# Redesigning a Minibinder Surface for an Anti-Sigma Factor Antagonist

The target is an anti-sigma factor antagonist from Microbacteriaceae.

Target sequence: MTITTETIEPDITILNVGDRLTASSAQELRAAVRRAVDAGSPRIVVELSEVRVMDSSGLGALVSALKIARQAGGDLRIASPSRQVAMALTLSNLDRLLVGFDCAAAAYRE

Starting minibinder sequence: SNFFTVAGMTEEEVEEEVRWFIDVIIFAYIMGLGDPKEILRENRDKISPELFEKLERKLDELQDEGIEELQ

Structure prediction before any mutation:
Amino acid sequence: MTITTETIEPDITILNVGDRLTASSAQELRAAVRRAVDAGSPRIVVELSEVRVMDSSGLGALVSALKIARQAGGDLRIASPSRQVAMALTLSNLDRLLVGFDCAAAAYRE
Amino acid sequence: SNFFTVAGMTEEEVEEEVRWFIDVIIFAYIMGLGDPKEILRENRDKISPELFEKLERKLDELQDEGIEELQ
Repeated sequence: MTITTETIEPDITILNVGDRLTASSAQELRAAVRRAVDAGSPRIVVELSEVRVMDSSGLGALVSALKIARQAGGDLRIASPSRQVAMALTLSNLDRLLVGFDCAAAAYRE
Repeated sequence: SNFFTVAGMTEEEVEEEVRWFIDVIIFAYIMGLGDPKEILRENRDKISPELFEKLERKLDELQDEGIEELQ
């Protein structure tokens, strides 16, 4: 298990991804998002501070997870991306879809 | 390994980063999110001259090998 879940007020779910965000963790990420959506908490933050390894399958997993959250009327945002992850989002043109924040607490601050 | 001082990265670490960013750029192309050369050029100011040259050269090699078939 590489993903832990925390629900905070208001309906915000934080998914803490462990060391790796790759093909091996992609299904777990989507399942965690689906569970949060089913529980009525479709505003998702994926916390990336512990991620050391990420590949394009991991990026694809984030995009598919975003789609799940948005189809439920919510959103998916990312927190604490490393320099390499932030650059990867820029070089994939995904930085406008997968909005990044310095920390999870900032992701849905009004 | 830790005797290299440029940007704090070894030559192998630089090559791994190049492979990662190329993989990401190709992923974006396949997803219809942008043209690889245009994405690289638009972000020139965010990339060290050395990294930019390596990425551009690798994209040129992939175009010669058949990435153009994806365009």

Every structure, contact and outcome described here is computed from predicted models scored at the binding interface, and none has been measured in a laboratory.

## W20S and I39L

The starting design is the first reference. This candidate carries two mutations: W to S at position 20, in the binder's first helix, and I to L at position 39, in its second. In the reference, W20 lies against target residues M54, D55, L59 and A88, while I39 rests on target L91 and N93.

Predicted binding is greatly reduced, and the reference stays. The model no longer settles on a reliable placement for the binder, so no new contacts can be read. Serine is small and polar where tryptophan is large and aromatic, which probably costs much of the hydrophobic contact. Leucine is a far milder change from isoleucine, but the pair is not separated here.

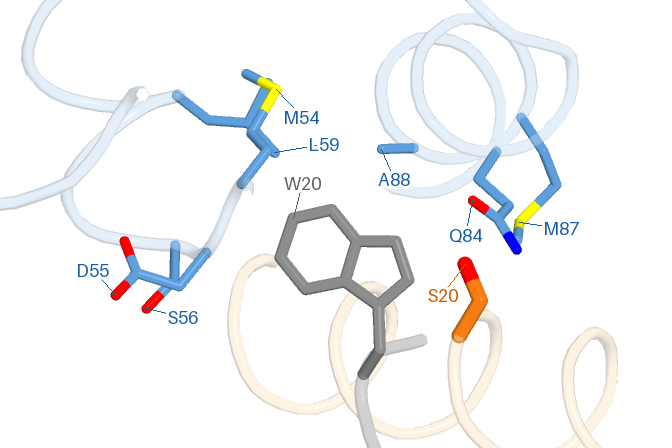
Close-up of W20S, with the old side chain in gray, the new one in orange and target residues M54, D55, S56, L59, Q84, M87 and A88 in blue. Each close-up shows one of several predicted models, with close polar atoms joined by dashes; the text follows the consensus of the predictions, so the two can differ.

## F27Y and A28Q

Two neighbors on helix 1 change together: F to Y at position 27 and A to Q at position 28. F27 sits on target S56, L59 and G60, and the small A28 fits against target S92.

By the score, this candidate is far inferior to the reference, which is kept. Again the predicted placement is too uncertain to show what either new side chain does. One possible reason is that glutamine is much bulkier and more polar than alanine, though the result belongs to the pair.

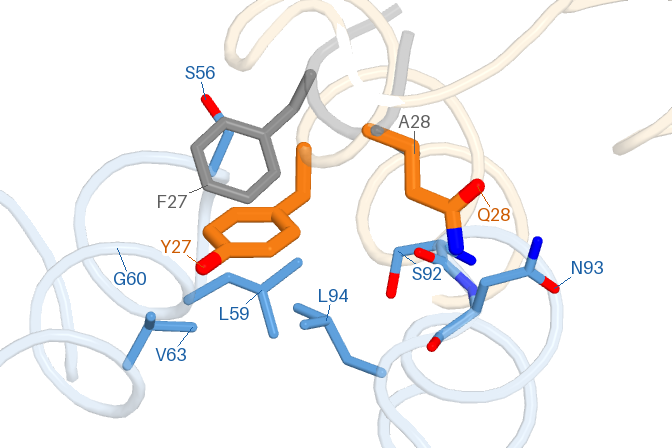
Close-up of F27Y and A28Q, laid onto the earlier design's pose, with target residues S56, L59, G60, V63, S92, N93 and L94.

## V24F and I47M

Here V becomes F at position 24, on helix 1, and I becomes M at position 47, in a loop. V24 touches target L59, A88, L91 and S92. I47 only grazes target L91.

The modelled interaction gets stronger, and both mutations are carried into the new reference. F24 keeps its hold on target L59 and A88, adds M54, D55 and S56, and gives up L91 and S92. M47 still makes only marginal contact, now with target M87 and L91. Nearby, the side chain of W20 gains a hydrogen bond to the backbone of target M54 and contact with Q84, while losing D55. The larger aromatic side chain at position 24 likely covers more of the target, although I47M is not tested apart from it.

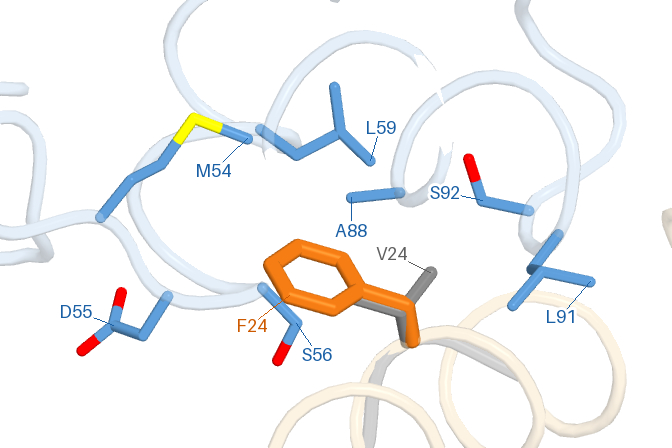
Close-up of V24F, with target residues M54, D55, S56, L59, A88, L91 and S92.

## W20F and D23Q

This candidate combines W to F at position 20 with D to Q at position 23, both on helix 1. In the current reference, W20 hydrogen-bonds to the backbone of target M54 and lies on Q84 and A88. D23 makes only slight contact with target S56.

Predicted binding is improved once more, and both mutations join the reference. F20 keeps only its contact with target Q84, so position 20 loses contacts. Q23 gains them: it now rests on target D55 and S56, and its side chain hydrogen-bonds to the backbone of S56. Glutamine is longer than aspartate and carries no negative charge, which plausibly suits a site beside the acidic D55 of the target. The separate effect of W20F remains unknown.

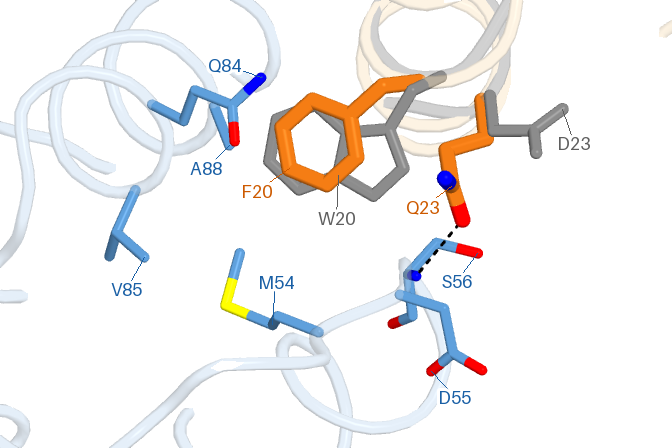
Close-up of W20F and D23Q, with target residues M54, D55, S56, Q84, V85 and A88.

## F3P and F27Y

F to P at position 3, in a loop near the start of the binder, is paired with F to Y at position 27. F3 has no steady contact with the target. F27 now touches target S56, L59, G60 and L94.

The score is essentially unchanged, so the reference stays as it is. P3 also makes no steady contact, and Y27 keeps all four of the contacts F27 had. The one recorded loss is between F24 and target M54. Tyrosine retains the aromatic ring of phenylalanine and adds a hydroxyl, which may be why the swap is tolerated.

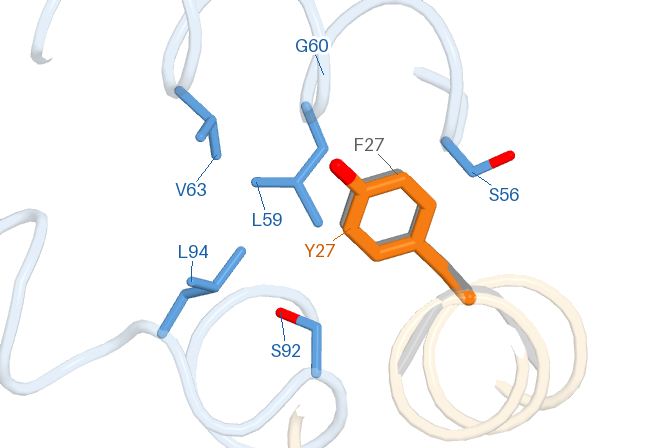
Close-up of F27Y, with target residues S56, L59, G60, V63, S92 and L94.

## F21L and F24L

Two aromatic residues on helix 1 become aliphatic: F to L at position 21 and F to L at position 24. F21 rests on target Q84, M87 and L91, and F24 covers target M54, D55, S56, L59 and A88.

This candidate is much inferior by the score, and the reference is retained. L21 keeps only target L91, while L24 keeps S56, L59 and A88. Q23 also loses its contacts with target D55 and S56, including the hydrogen bond. F4 picks up target M87 and F20 picks up M54 and D55, but these gains do not rescue the prediction. Leucine is smaller than phenylalanine and lacks its ring, so the surface is probably less well covered. How the loss divides between the two positions is unknown.

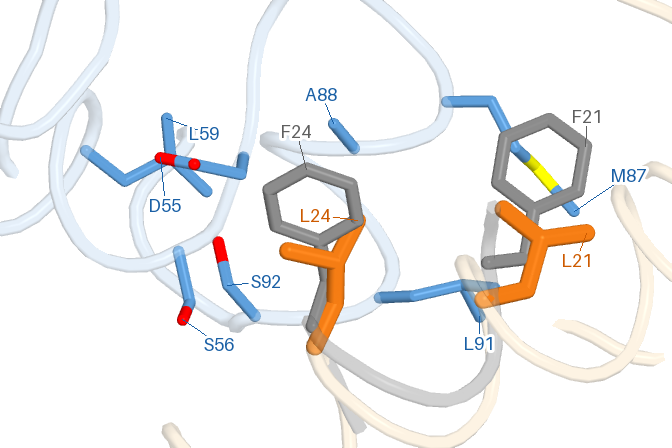
Close-up of F24L and F21L, with target residues D55, S56, L59, M87, A88, L91 and S92.

## F21W and I25A

Position 21 changes from F to W and position 25 from I to A, both on helix 1. F21 touches target Q84, M87 and L91, and I25 shares target L91 with it.

The modelled interaction becomes far weaker, leaving the reference in place. No dependable binding arrangement emerges, so the new contacts are unknown. One mutation adds bulk and the other removes it, and either change in size could upset the fit around target L91.

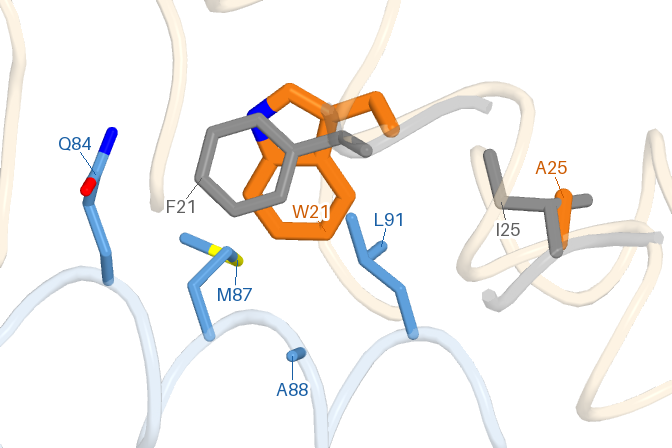
Close-up of F21W and I25A, laid onto the earlier design's pose, with target residues Q84, M87, A88 and L91.

## Q23D and F27V

This candidate puts D back at position 23 in place of Q, and changes F to V at position 27. Q23 lies on target D55 and S56 and hydrogen-bonds through its side chain to the backbone of S56. F27 touches target S56, L59, G60 and L94.

Predicted binding drops sharply, and the reference does not change. D23 has no steady contact with the target, and V27 merely brushes S56. F21 gains contact with target A88, a small addition beside those losses. Both new side chains are shorter than the ones they replace, which probably leaves part of the target uncovered.

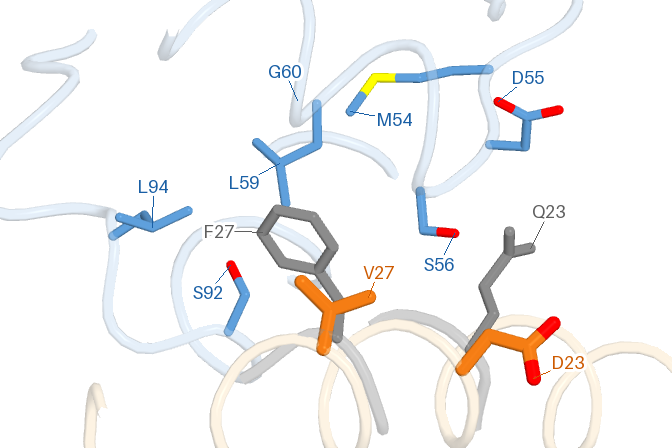
Close-up of F27V and Q23D, with target residues M54, D55, S56, L59, G60, S92 and L94.

## I25F and R57K

I to F at position 25, on helix 1, comes with R to K at position 57, on helix 3. I25 contacts target L91, whereas R57 has no steady target contact.

There is no meaningful change in predicted binding, and the reference stands. F25 still rests on target L91, and K57 remains without a steady contact. Around them, F20 gains target M54, F24 gains L91, and F27 loses L59. Phenylalanine and isoleucine are both hydrophobic, so either may serve against a leucine.

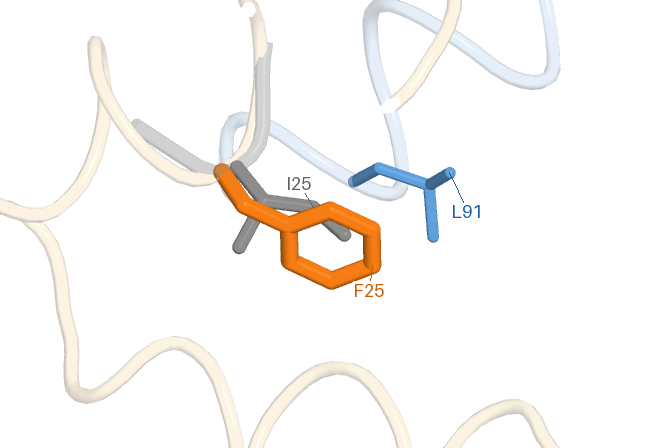
Close-up of I25F, with target residue L91.

## A28K and L33V

A becomes K at position 28, on helix 1, and L becomes V at position 33, in the loop that follows. A28 sits against target S92. L33 rests on target L94, and its backbone forms a hydrogen bond with N93.

By the score the candidate is far inferior, so the reference holds. The model offers no trustworthy placement from which to read new contacts. Lysine brings length and charge to a spot occupied by a very small side chain, a likely source of trouble, but L33V may contribute as well.

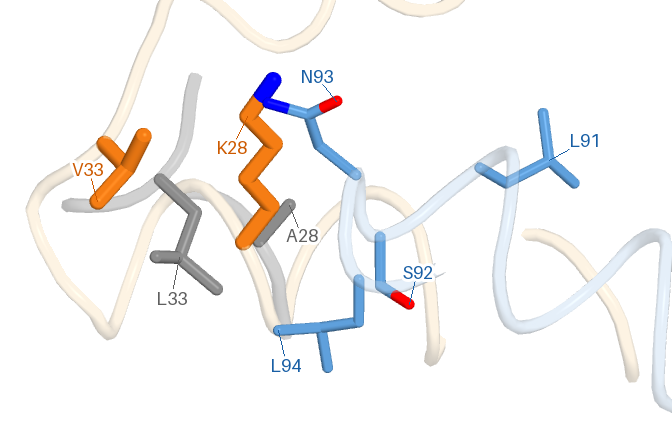
Close-up of A28K and L33V, with target residues L91, S92, N93 and L94.

## F24E and L51R

The mutations are F to E at position 24, on helix 1, and L to R at position 51, on helix 3. F24 spans target M54, D55, S56, L59 and A88, while L51 has no steady contact with the target.

Predicted binding is greatly reduced, and the reference remains. Its placement on the target is no longer predicted with confidence. Glutamate swaps a hydrophobic ring for a negative charge near the target's own acidic D55, which is the likelier problem, though L51R is not ruled out.

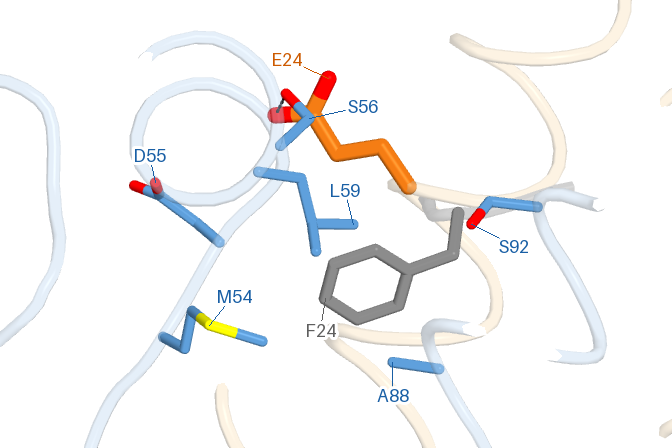
Close-up of F24E, with target residues M54, D55, S56, L59, A88 and S92.

## F27Y and M31N

F to Y at position 27 returns, now with M to N at position 31, farther along helix 1. F27 touches target S56, L59, G60 and L94. M31 makes no steady target contact.

The modelled interaction is about as strong as before, and the reference is not replaced. Y27 again preserves every contact of F27, and N31 stays clear of the target. The shared aromatic ring is a reasonable explanation for the similar result.

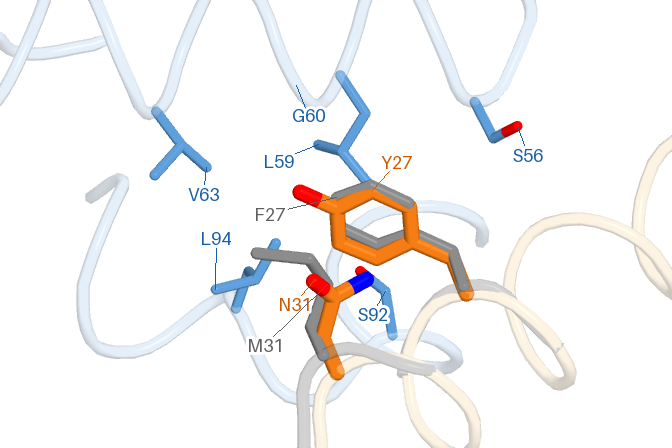
Close-up of F27Y and M31N, with target residues S56, L59, G60, V63, S92 and L94.

## A28Q and I39A

This candidate joins A to Q at position 28, on helix 1, with I to A at position 39, on helix 2. A28 lies on target S92, and I39 rests on target L91 and N93.

The score falls a long way, so the reference is unchanged. Q28 actually gains contacts: its side chain hydrogen-bonds to the backbone of target L91 and touches S92 and N93. A39, by contrast, only skims L91. Losing most of a hydrophobic side chain at position 39 may outweigh the added polar contact, but the two effects cannot be separated.

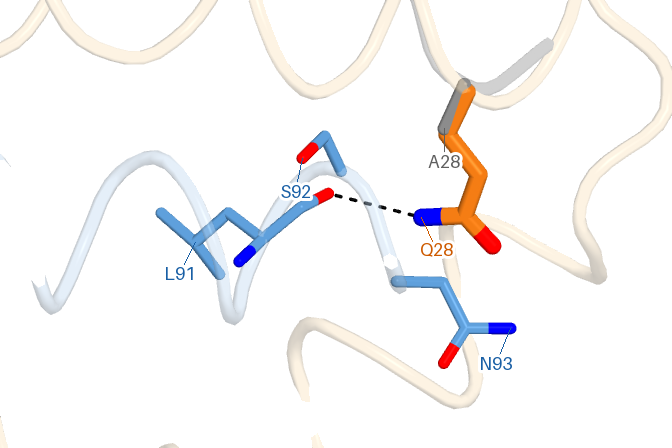
Close-up of A28Q, with target residues L91, S92 and N93.

## F24Y and I25F

F to Y at position 24 is combined with I to F at position 25. F24 contacts target M54, D55, S56, L59 and A88, and I25 contacts L91.

Predicted binding is reduced, and the reference is kept. Yet Y24 retains all five target contacts and adds L91, and F25 still touches L91. The contacts therefore do not explain the decline. The extra hydroxyl of tyrosine may be unwelcome in this largely hydrophobic setting, but that is only a possibility.

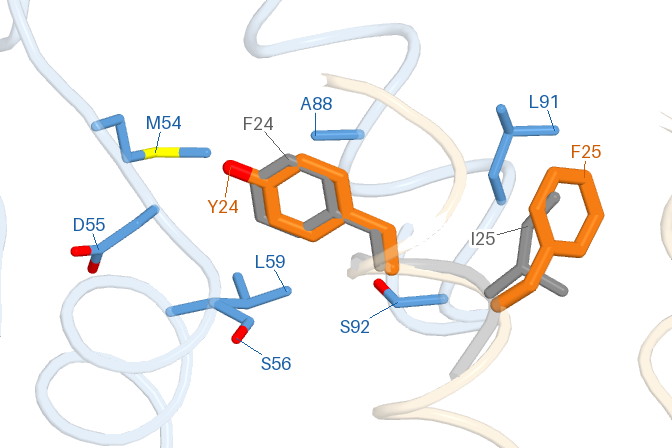
Close-up of F24Y and I25F, with target residues M54, D55, S56, L59, A88, L91 and S92.

## E17S and Q23M

Two polar residues on helix 1 change: E to S at position 17 and Q to M at position 23. E17 barely reaches target R83. Q23 rests on target D55 and S56, with its side chain hydrogen-bonded to the backbone of S56.

The candidate scores about level with the reference, which stays. S17 forms a hydrogen bond with target Q84, and M23 still lies on D55 and S56 without the hydrogen bond. F4 gains target M87, and F20 gains V85 and A88. Meanwhile F24 loses D55 and S56, and I25 loses L91. These gains and losses may roughly cancel.

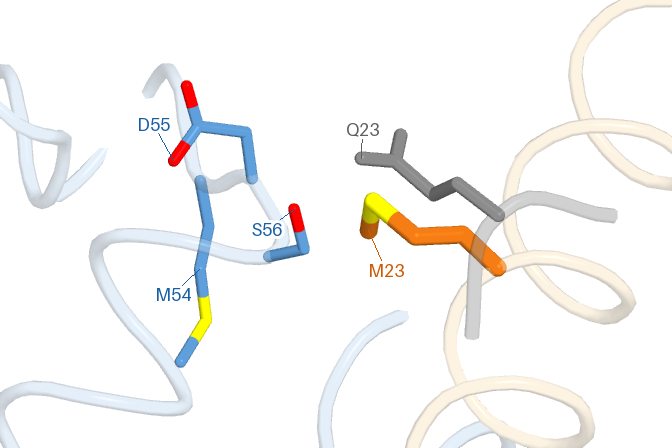
Close-up of Q23M, with target residues M54, D55 and S56.

## E17D and F27I

E to D at position 17 accompanies F to I at position 27. E17 has only slight contact with target R83, while F27 covers target S56, L59, G60 and L94.

This candidate is inferior by the score, and neither mutation is adopted. D17 just grazes target Q84. I27 holds on to S56 alone, losing the other three contacts. Isoleucine is smaller than phenylalanine and has no aromatic ring, so it probably covers this patch less fully.

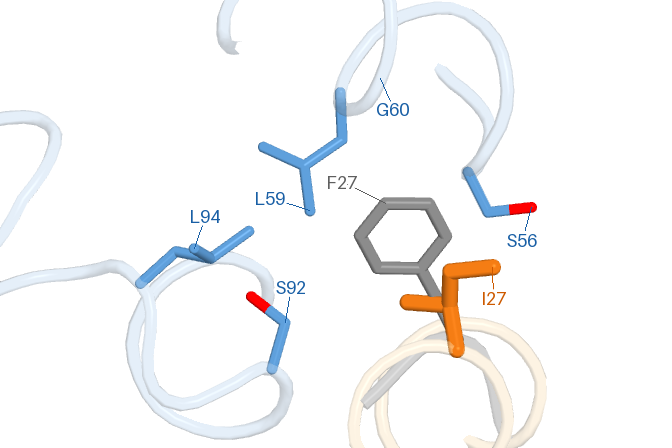
Close-up of F27I, with target residues S56, L59, G60, S92 and L94.

## The best design

The best design overall is the reference established by W20F and D23Q, which also carries V24F and I47M. Its predicted binding is far better than that of the starting design, and its modelled interface is confident.

Best minibinder sequence: SNFFTVAGMTEEEVEEEVRFFIQFIIFAYIMGLGDPKEILRENRDKMSPELFEKLERKLDELQDEGIEELQ

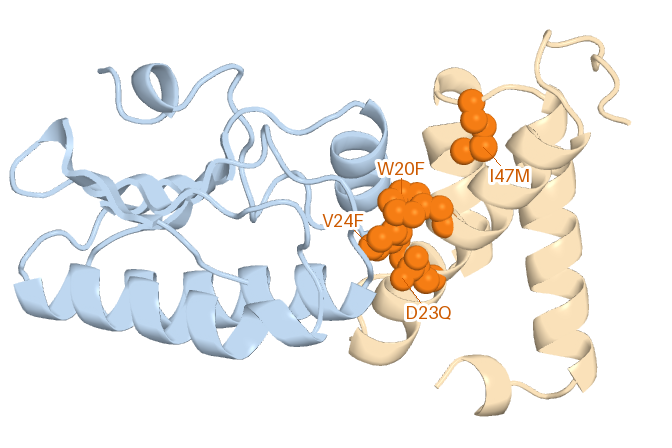
The whole final complex, with the target in pale blue, the binder in pale orange and the side chains that differ from the start as orange spheres.

## What this target wants from a binder

The predictions favor a first helix that presents a mostly hydrophobic, aromatic-rich face. Position 24 is central: phenylalanine spans target M54 through L59 and reaches A88. Candidates with leucine, glutamate or tyrosine there all score lower, though each carries a second mutation. Position 21 also appears to favor phenylalanine, against target Q84, M87 and L91, with the same caution.

Position 27 wants an aromatic ring over target S56, L59, G60 and L94. Tyrosine is neutral in two candidates, while those with valine or isoleucine do worse. Position 25 needs a hydrophobic side chain against target L91; isoleucine and phenylalanine both seem workable, and alanine is doubtful.

At position 23, glutamine or methionine can cover target D55 and S56, and the predictions give little reason to return to aspartate. Position 20 accepts phenylalanine, while serine is a poor prospect.

Near target S92, a small residue such as alanine looks safest at position 28, since every candidate with glutamine or lysine there scores far lower. L33 and I39 complete the contact around target L91, N93 and L94, and are best left alone: their replacements appear only in failed pairs, so their individual importance is unproven.

Overall, the predictions advise against shrinking the aromatic contacts, placing negative charge near target D55, or judging a mutation by its number of contacts alone.